Engineer: The target is a CpXC domain-containing protein from Clostridia.

Target sequence: MGLWGKDIARTKYVGQVYVDQLSSVKKEKETLQRIAVRCENCGNNDYYSIYETSRLFRVLNISLVQCDTVYYFSCPECNFGFKLELEEFKVLEQIALINSKYLEGHISKSEFESSLRSM

Starting binder: QKLSISERFLIVVIRALLLKRKGKHRKAVERVLKFLRLYRQGREDAIDEMLAEDEDDDAETQAELARFFAENPGAGRPLSPEDIDEDIAELEAQ

The predicted pose of the binder on its target:
Amino acid sequence: MGLWGKDIARTKYVGQVYVDQLSSVKKEKETLQRIAVRCENCGNNDYYSIYETSRLFRVLNISLVQCDTVYYFSCPECNFGFKLELEEFKVLEQIALINSKYLEGHISKSEFESSLRSM
Amino acid sequence: QKLSISERFLIVVIRALLLKRKGKHRKAVERVLKFLRLYRQGREDAIDEMLAEDEDDDAETQAELARFFAENPGAGRPLSPEDIDEDIAELEAQ
């Protein structure tokens, strides 16, 4: 038995991306080529949710490092989704961050639109 | 080749656990807390000085580190700033 405590599972909501934003980031087309513009299960074409799941190793009642991190892109209407590759997640995370900043009032509409265009 | 920030954190924590085994609980917590504060401040050079301060032969530390990665080959994603802040708050409460 080593020094390590037990790991715990964690699911973290990363944010959301809107379907019309996926078509506007054309320079990332190859990276996002697997990402459907409609939910294949229910036809939802509004937005998708992004989640991060991982195991956290904990000792001293603190978290140390993430293991087995997996990113999911899922339809909020029917929970149909799939595992993201890291490069897909990096692009989608940037969009989700811009969305969150705008929705929380941290950037203006002009800044929001400019940020999405520069992607 | 330079150690990742996650590897440096694991080394600090393993050393802290070994200190706890020797009954040096306060020192163990203080070392981990020092690391987390330096990392949040972006003081990687001070982190490297901190790691170098332990002149003890770290053979046991290296053995535990190797065991960790053998058992967890996908490990190594750094904690988010929010996770680090939670860890700092937890240690300050101890």

Analyst: Every structure and effect on binding here is computed, not measured.

Engineer: The first step is p.Glu64Gln, in binder helix 4, where the glutamate rests against target Leu3. Tell me whether it affects binding.

Analyst: It isn't predicted to. Glutamine keeps the Leu3 contact, suggesting that the charge is dispensable here. The starting design remains the current lead.

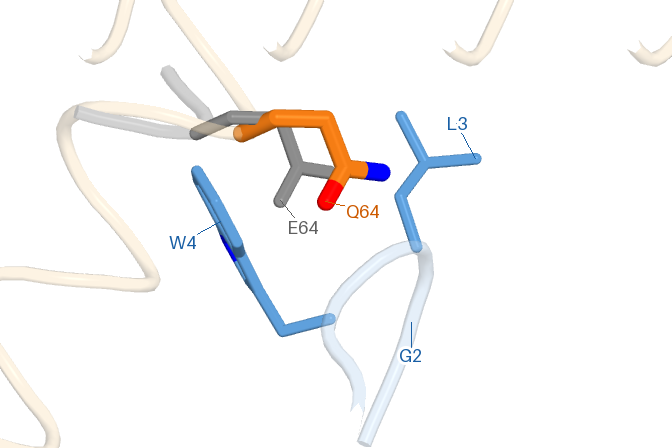
Binder p.Glu64Gln beside target Gly2, Leu3 and Trp4, with the old side chain gray, the new one orange and target residues blue. In every panel, a dashed line is a polar contact in that particular model; the text follows the consensus of the predictions, so the two can differ.

Engineer: Ile14, in binder helix 1, lies against target Trp4. Is the p.Ile14Met variant a weaker or stronger partner?

Analyst: Weaker, the prediction says. No reliable pose emerges, so it is only a guess that flexible methionine supports the tryptophan less well than branched isoleucine.

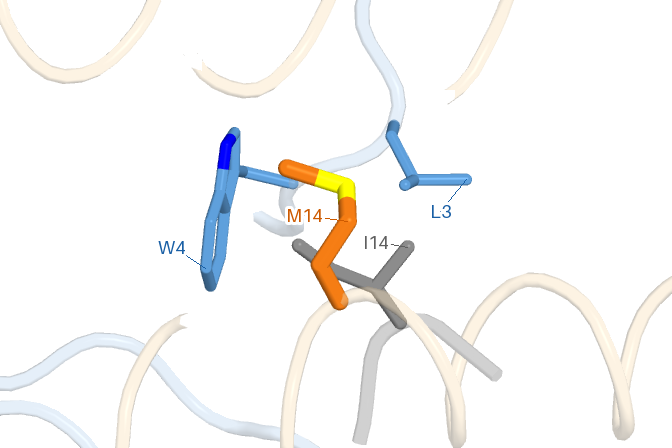
Binder p.Ile14Met with target Leu3 and Trp4.

Engineer: Asp87, in binder helix 5, touches target Ile62 and Ser63, hydrogen-bonding to the serine's backbone. Does p.Asp87Glu represent an improvement?

Analyst: No, a predicted regression. The binder's placement is uncertain, but a longer acid may be hard to accommodate there.

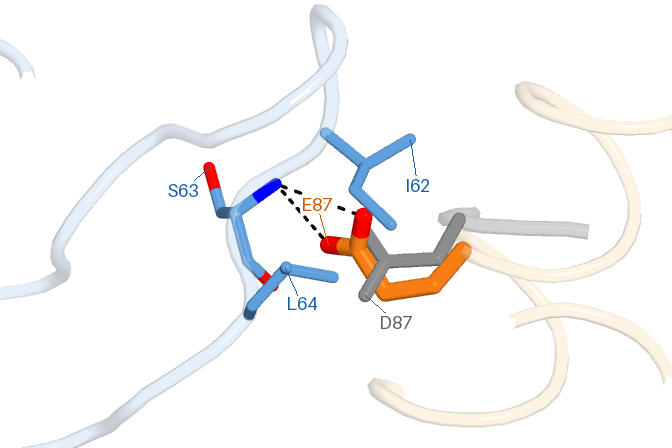
Binder p.Asp87Glu with target Ile62, Ser63 and Leu64.

Engineer: Is binding gained or reduced when that same aspartate is replaced through p.Asp87Ala?

Analyst: Gained, as modelled, making this the current lead. Alanine only grazes target Ile62 and Leu64, while binder Val13 shifts from target Leu64 to Val65. Removing a charge beside hydrophobic residues may be worth more than the lost hydrogen bond.

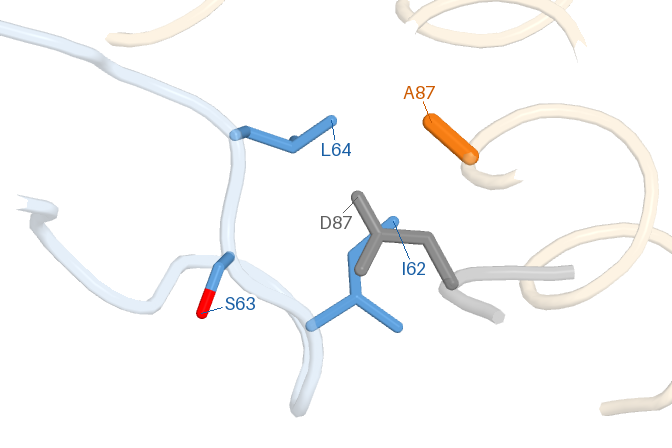
Binder p.Asp87Ala with target Ile62, Ser63 and Leu64.

Engineer: Val32, in binder helix 2, meets target Leu60. Tell me whether p.Val32Ile affects binding.

Analyst: The computed binding hardly moves. Isoleucine keeps Leu60 and reaches target Leu64, as does binder Leu79, but the extra packing brings no evident benefit. The current lead stands.

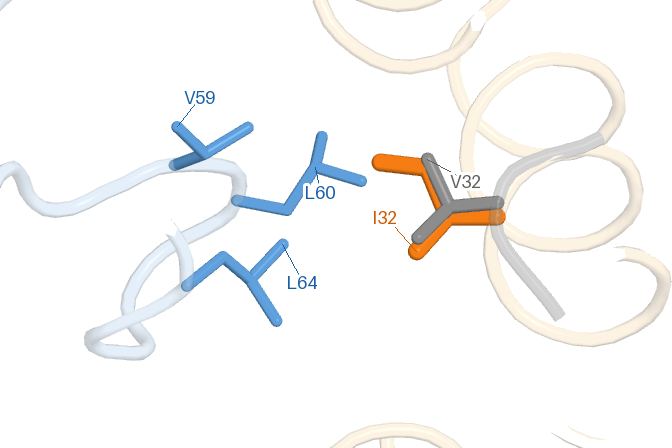
Binder p.Val32Ile with target Val59, Leu60 and Leu64.

Engineer: Leu17, in binder helix 1, contacts target Leu3, Trp4 and Val59. Does p.Leu17Gln make a weaker or stronger partner?

Analyst: Neither, by prediction. Glutamine keeps Leu3 and Val59 but loses Trp4, and binder Leu18 leaves target Leu3. Its methylenes may partly stand in for leucine. It isn't carried forward.

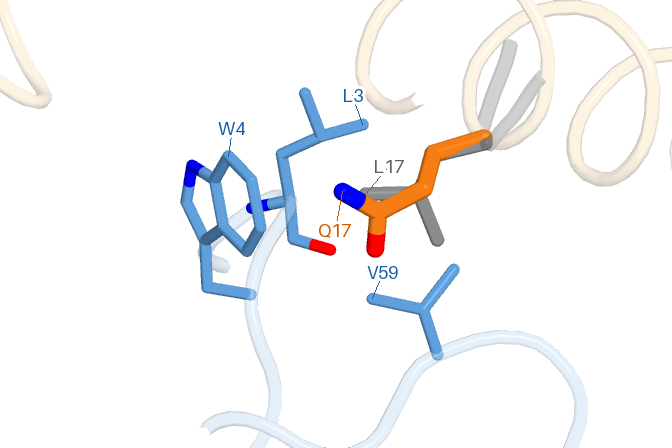
Binder p.Leu17Gln with target Leu3, Trp4 and Val59.

Engineer: Back to binder Glu64, against target Leu3. Is p.Glu64Asp an improvement?

Analyst: No, modelled binding is worse. Aspartate has no stable contact, and binder Val13, Leu18 and Phe68 lose target Val65, Leu3 and Phe57, respectively. The side chain is probably too short.

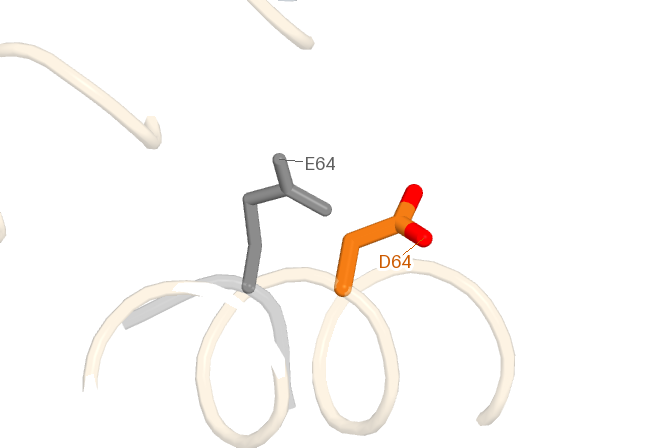
Binder p.Glu64Asp, with the old binder overlaid on the new pose and no target residue near enough to draw.

Engineer: And with p.Glu64Lys at that Leu3 contact, is binding gained or reduced?

Analyst: Reduced, in the prediction. Lysine finds no lasting contact, while binder Leu18 loses target Leu3 and binder Phe68 loses target Cys67. Since glutamine is tolerated, the site seems to prefer glutamate's size and shape, and may dislike positive charge.

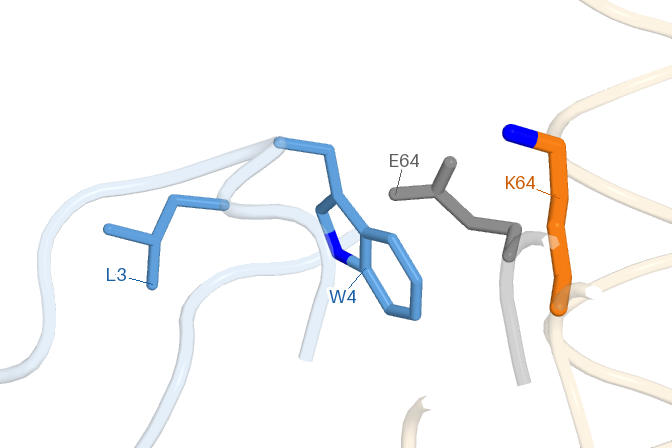
Binder p.Glu64Lys with target Leu3 and Trp4.

Engineer: Phe9, in binder helix 1, leans on target Leu64. Tell me whether p.Phe9Tyr changes binding.

Analyst: It isn't expected to. Tyrosine keeps the packing and hydrogen-bonds to the Leu64 backbone, perhaps only repaying the cost of taking its hydroxyl out of water. Phenylalanine stays.

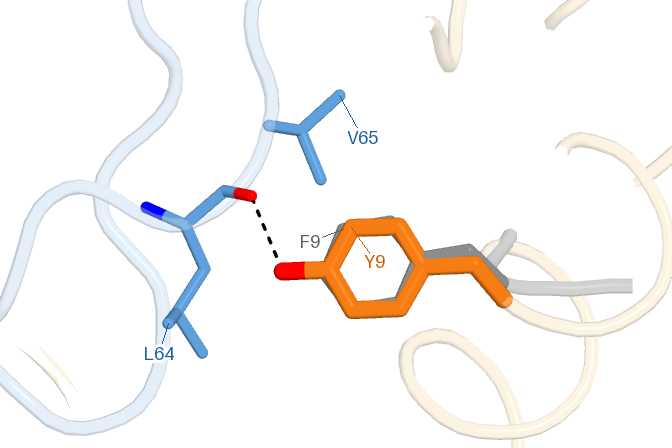
Binder p.Phe9Tyr with target Leu64 and Val65.

Engineer: Glu90, in binder helix 5, touches target Ile62. Is the p.Glu90Asp variant weaker or stronger?

Analyst: Neither, as computed. Aspartate still reaches Ile62, and binder Leu79 picks up target Leu64. Length seems to matter little here, and the current lead is unchanged.

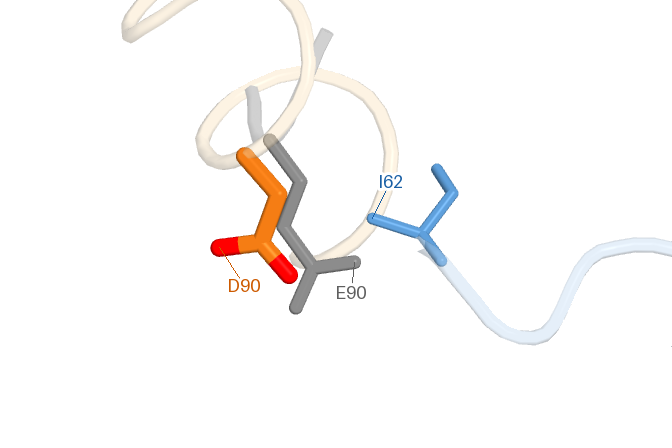
Binder p.Glu90Asp with target Ile62.

Engineer: Arg77, in a binder loop, lies against target Thr69 and Tyr71, hydrogen-bonding to the tyrosine. Does p.Arg77Leu improve binding?

Analyst: Yes, a predicted improvement, and it becomes the current lead. Leucine merely brushes target Gln66, but the backbones of binder Gly76 and Leu79 gain hydrogen bonds to that residue. Binder Glu64 also bonds to target Trp4, though binder Phe68 loses target Cys67. Removing arginine may let the loop settle along the target's strand.

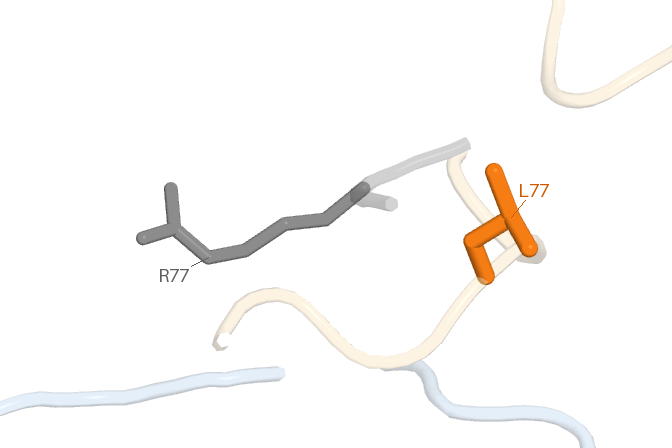
Binder p.Arg77Leu, with the old binder overlaid on the new pose and no target residue near enough to draw.

Engineer: Leu18, in binder helix 1, covers target Leu3. Is binding gained or reduced with p.Leu18Ala?

Analyst: Reduced, as modelled. Alanine makes no consistent contact, and the bond from binder Glu64 to target Trp4 disappears. Leucine's bulk probably helps hold the target's N-terminal loop in place.

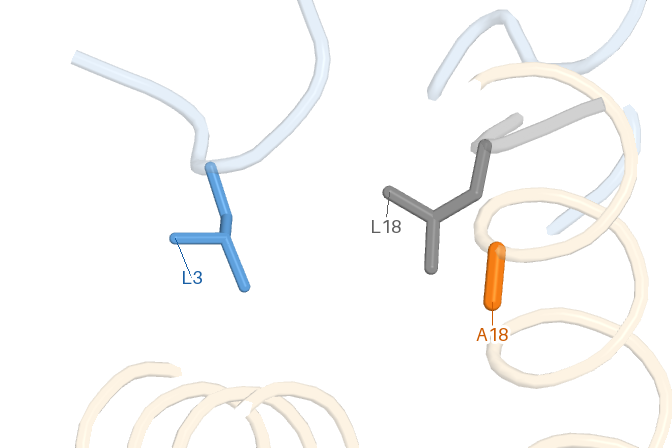
Binder p.Leu18Ala with target Leu3.

Engineer: Phe68, in binder helix 4, nestles against target Trp4, Phe57 and Val65. Tell me whether p.Phe68Tyr affects binding.

Analyst: It seems to: predicted binding weakens. Tyrosine touches and hydrogen-bonds to Trp4 but gives up Phe57 and Val65. Binder Val13 loses target Val65, and binder Ile14 and Glu64 lose their packing and bond to target Trp4. The hydroxyl likely disrupts a snug hydrophobic cluster.

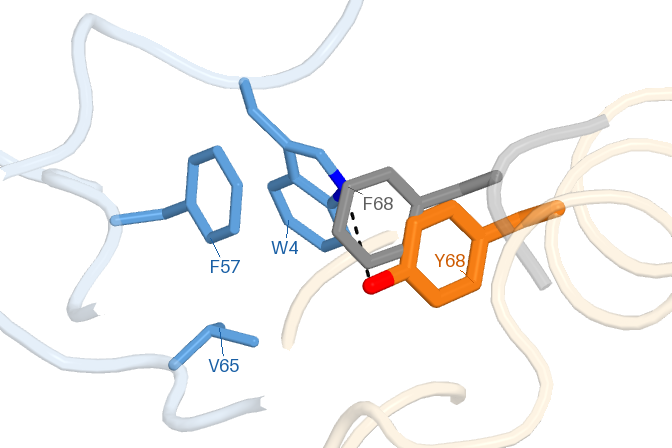
Binder p.Phe68Tyr with target Trp4, Phe57 and Val65.

Engineer: Ala28, in binder helix 2, just skims target Leu60. Does p.Ala28Ser give a weaker or stronger partner?

Analyst: Neither, the prediction suggests. Serine's contact is equally faint, so the position is probably peripheral. Alanine stays.

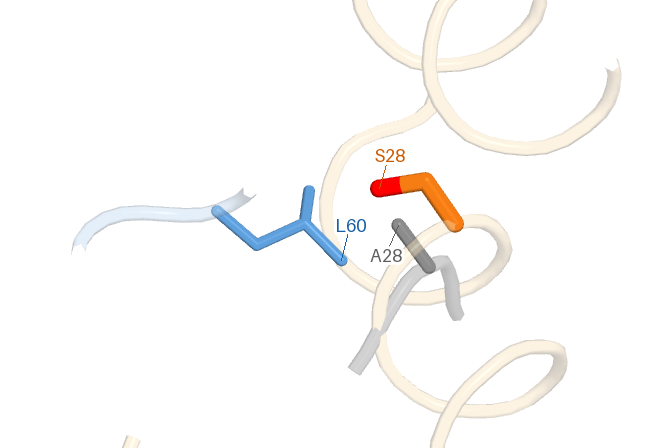
Binder p.Ala28Ser with target Leu60.

Engineer: Binder loop residue Leu79 rests on target Gln66 and Thr69, its backbone bonded to Gln66. Is p.Leu79Glu an improvement?

Analyst: Yes, computed binding improves, and this is now the current lead. The contacts are unchanged and don't explain the gain, although glutamate may suit these polar neighbours better.

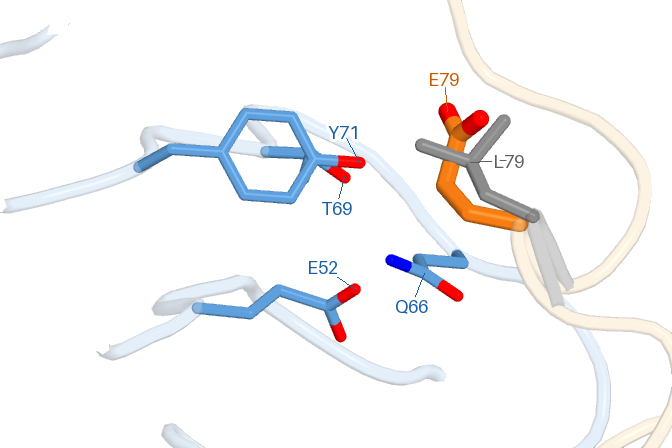
Binder p.Leu79Glu with target Glu52, Gln66, Thr69 and Tyr71.

Engineer: Arg21, in binder helix 1, lightly touches target Leu3. Is binding gained or reduced with p.Arg21Gly?

Analyst: Greatly reduced, by prediction. Glycine holds no contact, binder Glu79 loses its packing and bond to target Gln66, and binder Ser80 loses its bond to target Lys12. Such distant losses suggest that glycine unsettles the helix and shifts the binder.

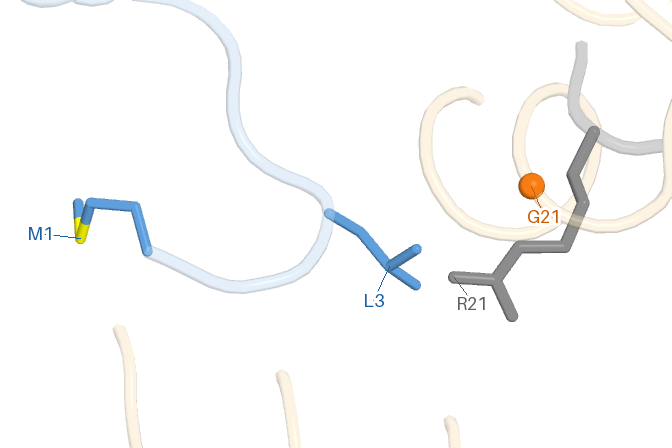
Binder p.Arg21Gly with target Met1 and Leu3.

Engineer: Return to binder Glu90, against target Ile62. Tell me whether p.Glu90Gly affects binding.

Analyst: Not appreciably, as modelled. Glycine scarcely meets Ile62, and binder Val32 gains target Leu64. As with aspartate, the result suggests this side chain contributes little. Glutamate stays.

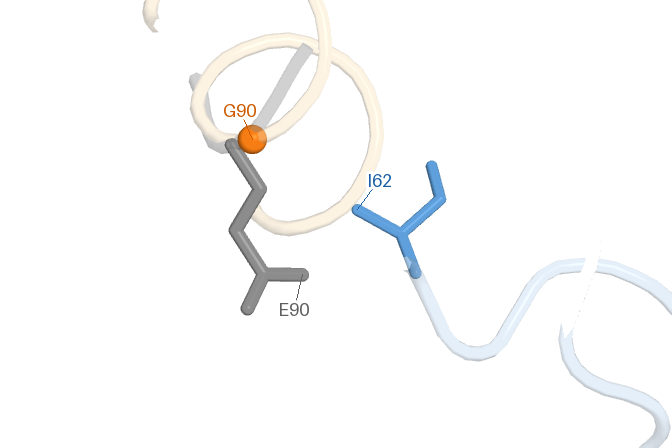
Binder p.Glu90Gly with target Ile62.

Engineer: Binder Phe68 still sits against target Trp4, Phe57 and Val65. Is the p.Phe68Trp variant weaker or stronger?

Analyst: Weaker, it is predicted. Tryptophan keeps Trp4 and Phe57 but loses Val65. Binder Val32 gains target Leu64, while binder Glu64 loses its bond to target Trp4. Like tyrosine, it probably outgrows the space that phenylalanine fills.

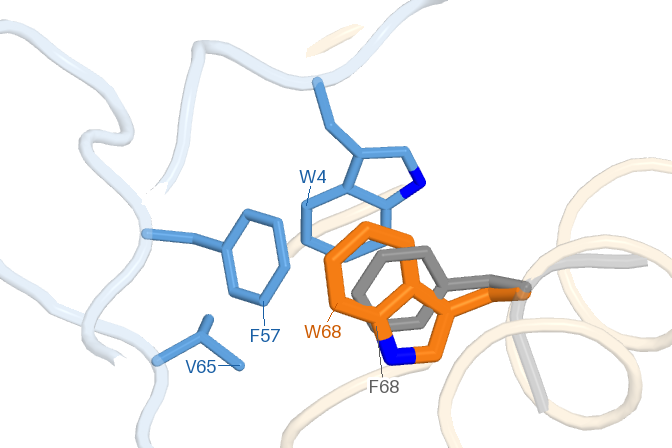
Binder p.Phe68Trp with target Trp4, Phe57 and Val65.

Engineer: Which design is best overall?

Analyst: The one carrying p.Arg77Leu+p.Leu79Glu+p.Asp87Ala. It is predicted to bind far better than the start, with a confidently modelled interface.

Final binder: QKLSISERFLIVVIRALLLKRKGKHRKAVERVLKFLRLYRQGREDAIDEMLAEDEDDDAETQAELARFFAENPGAGLPESPEDIDEAIAELEAQ

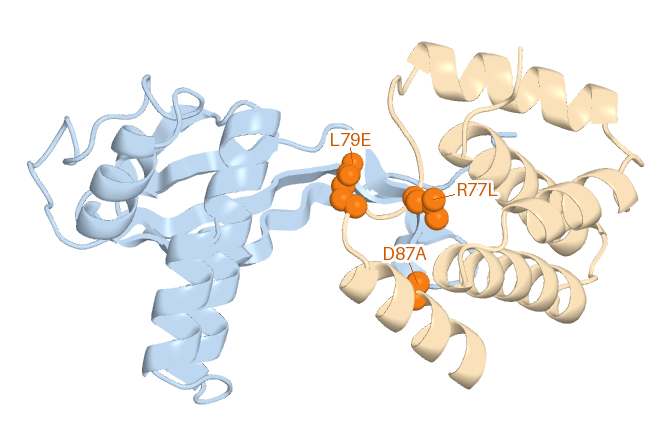
The final complex, with the target pale blue, the binder pale orange and side chains that differ from the start as orange spheres.

Engineer: What does this target want from a binder?

Analyst: The predictions favor close hydrophobic packing around target Leu3, Trp4, Phe57 and Val65. On the binder, that means isoleucine at 14, leucine at 18, phenylalanine at 68, and glutamate or a similarly shaped residue at 64. Binder Phe9, Val32 and Leu91 extend the packing to target Leu64, Leu60 and Ile62, respectively.

They also favor a binder loop whose backbone bonds to target Gln66, with leucine at 77 and glutamate at 79, followed by a small, uncharged residue at 87. Nearby, binder Asp83 forms salt bridges with target Arg10 and Lys12, though no step tests it. Binder positions 9, 17, 28, 32 and 90 tolerate the substitutions tried.

The changes to avoid, by these predictions, are larger rings at binder position 68, aspartate or lysine at 64, methionine at 14, alanine at 18, glutamate at 87 and, above all, glycine at 21.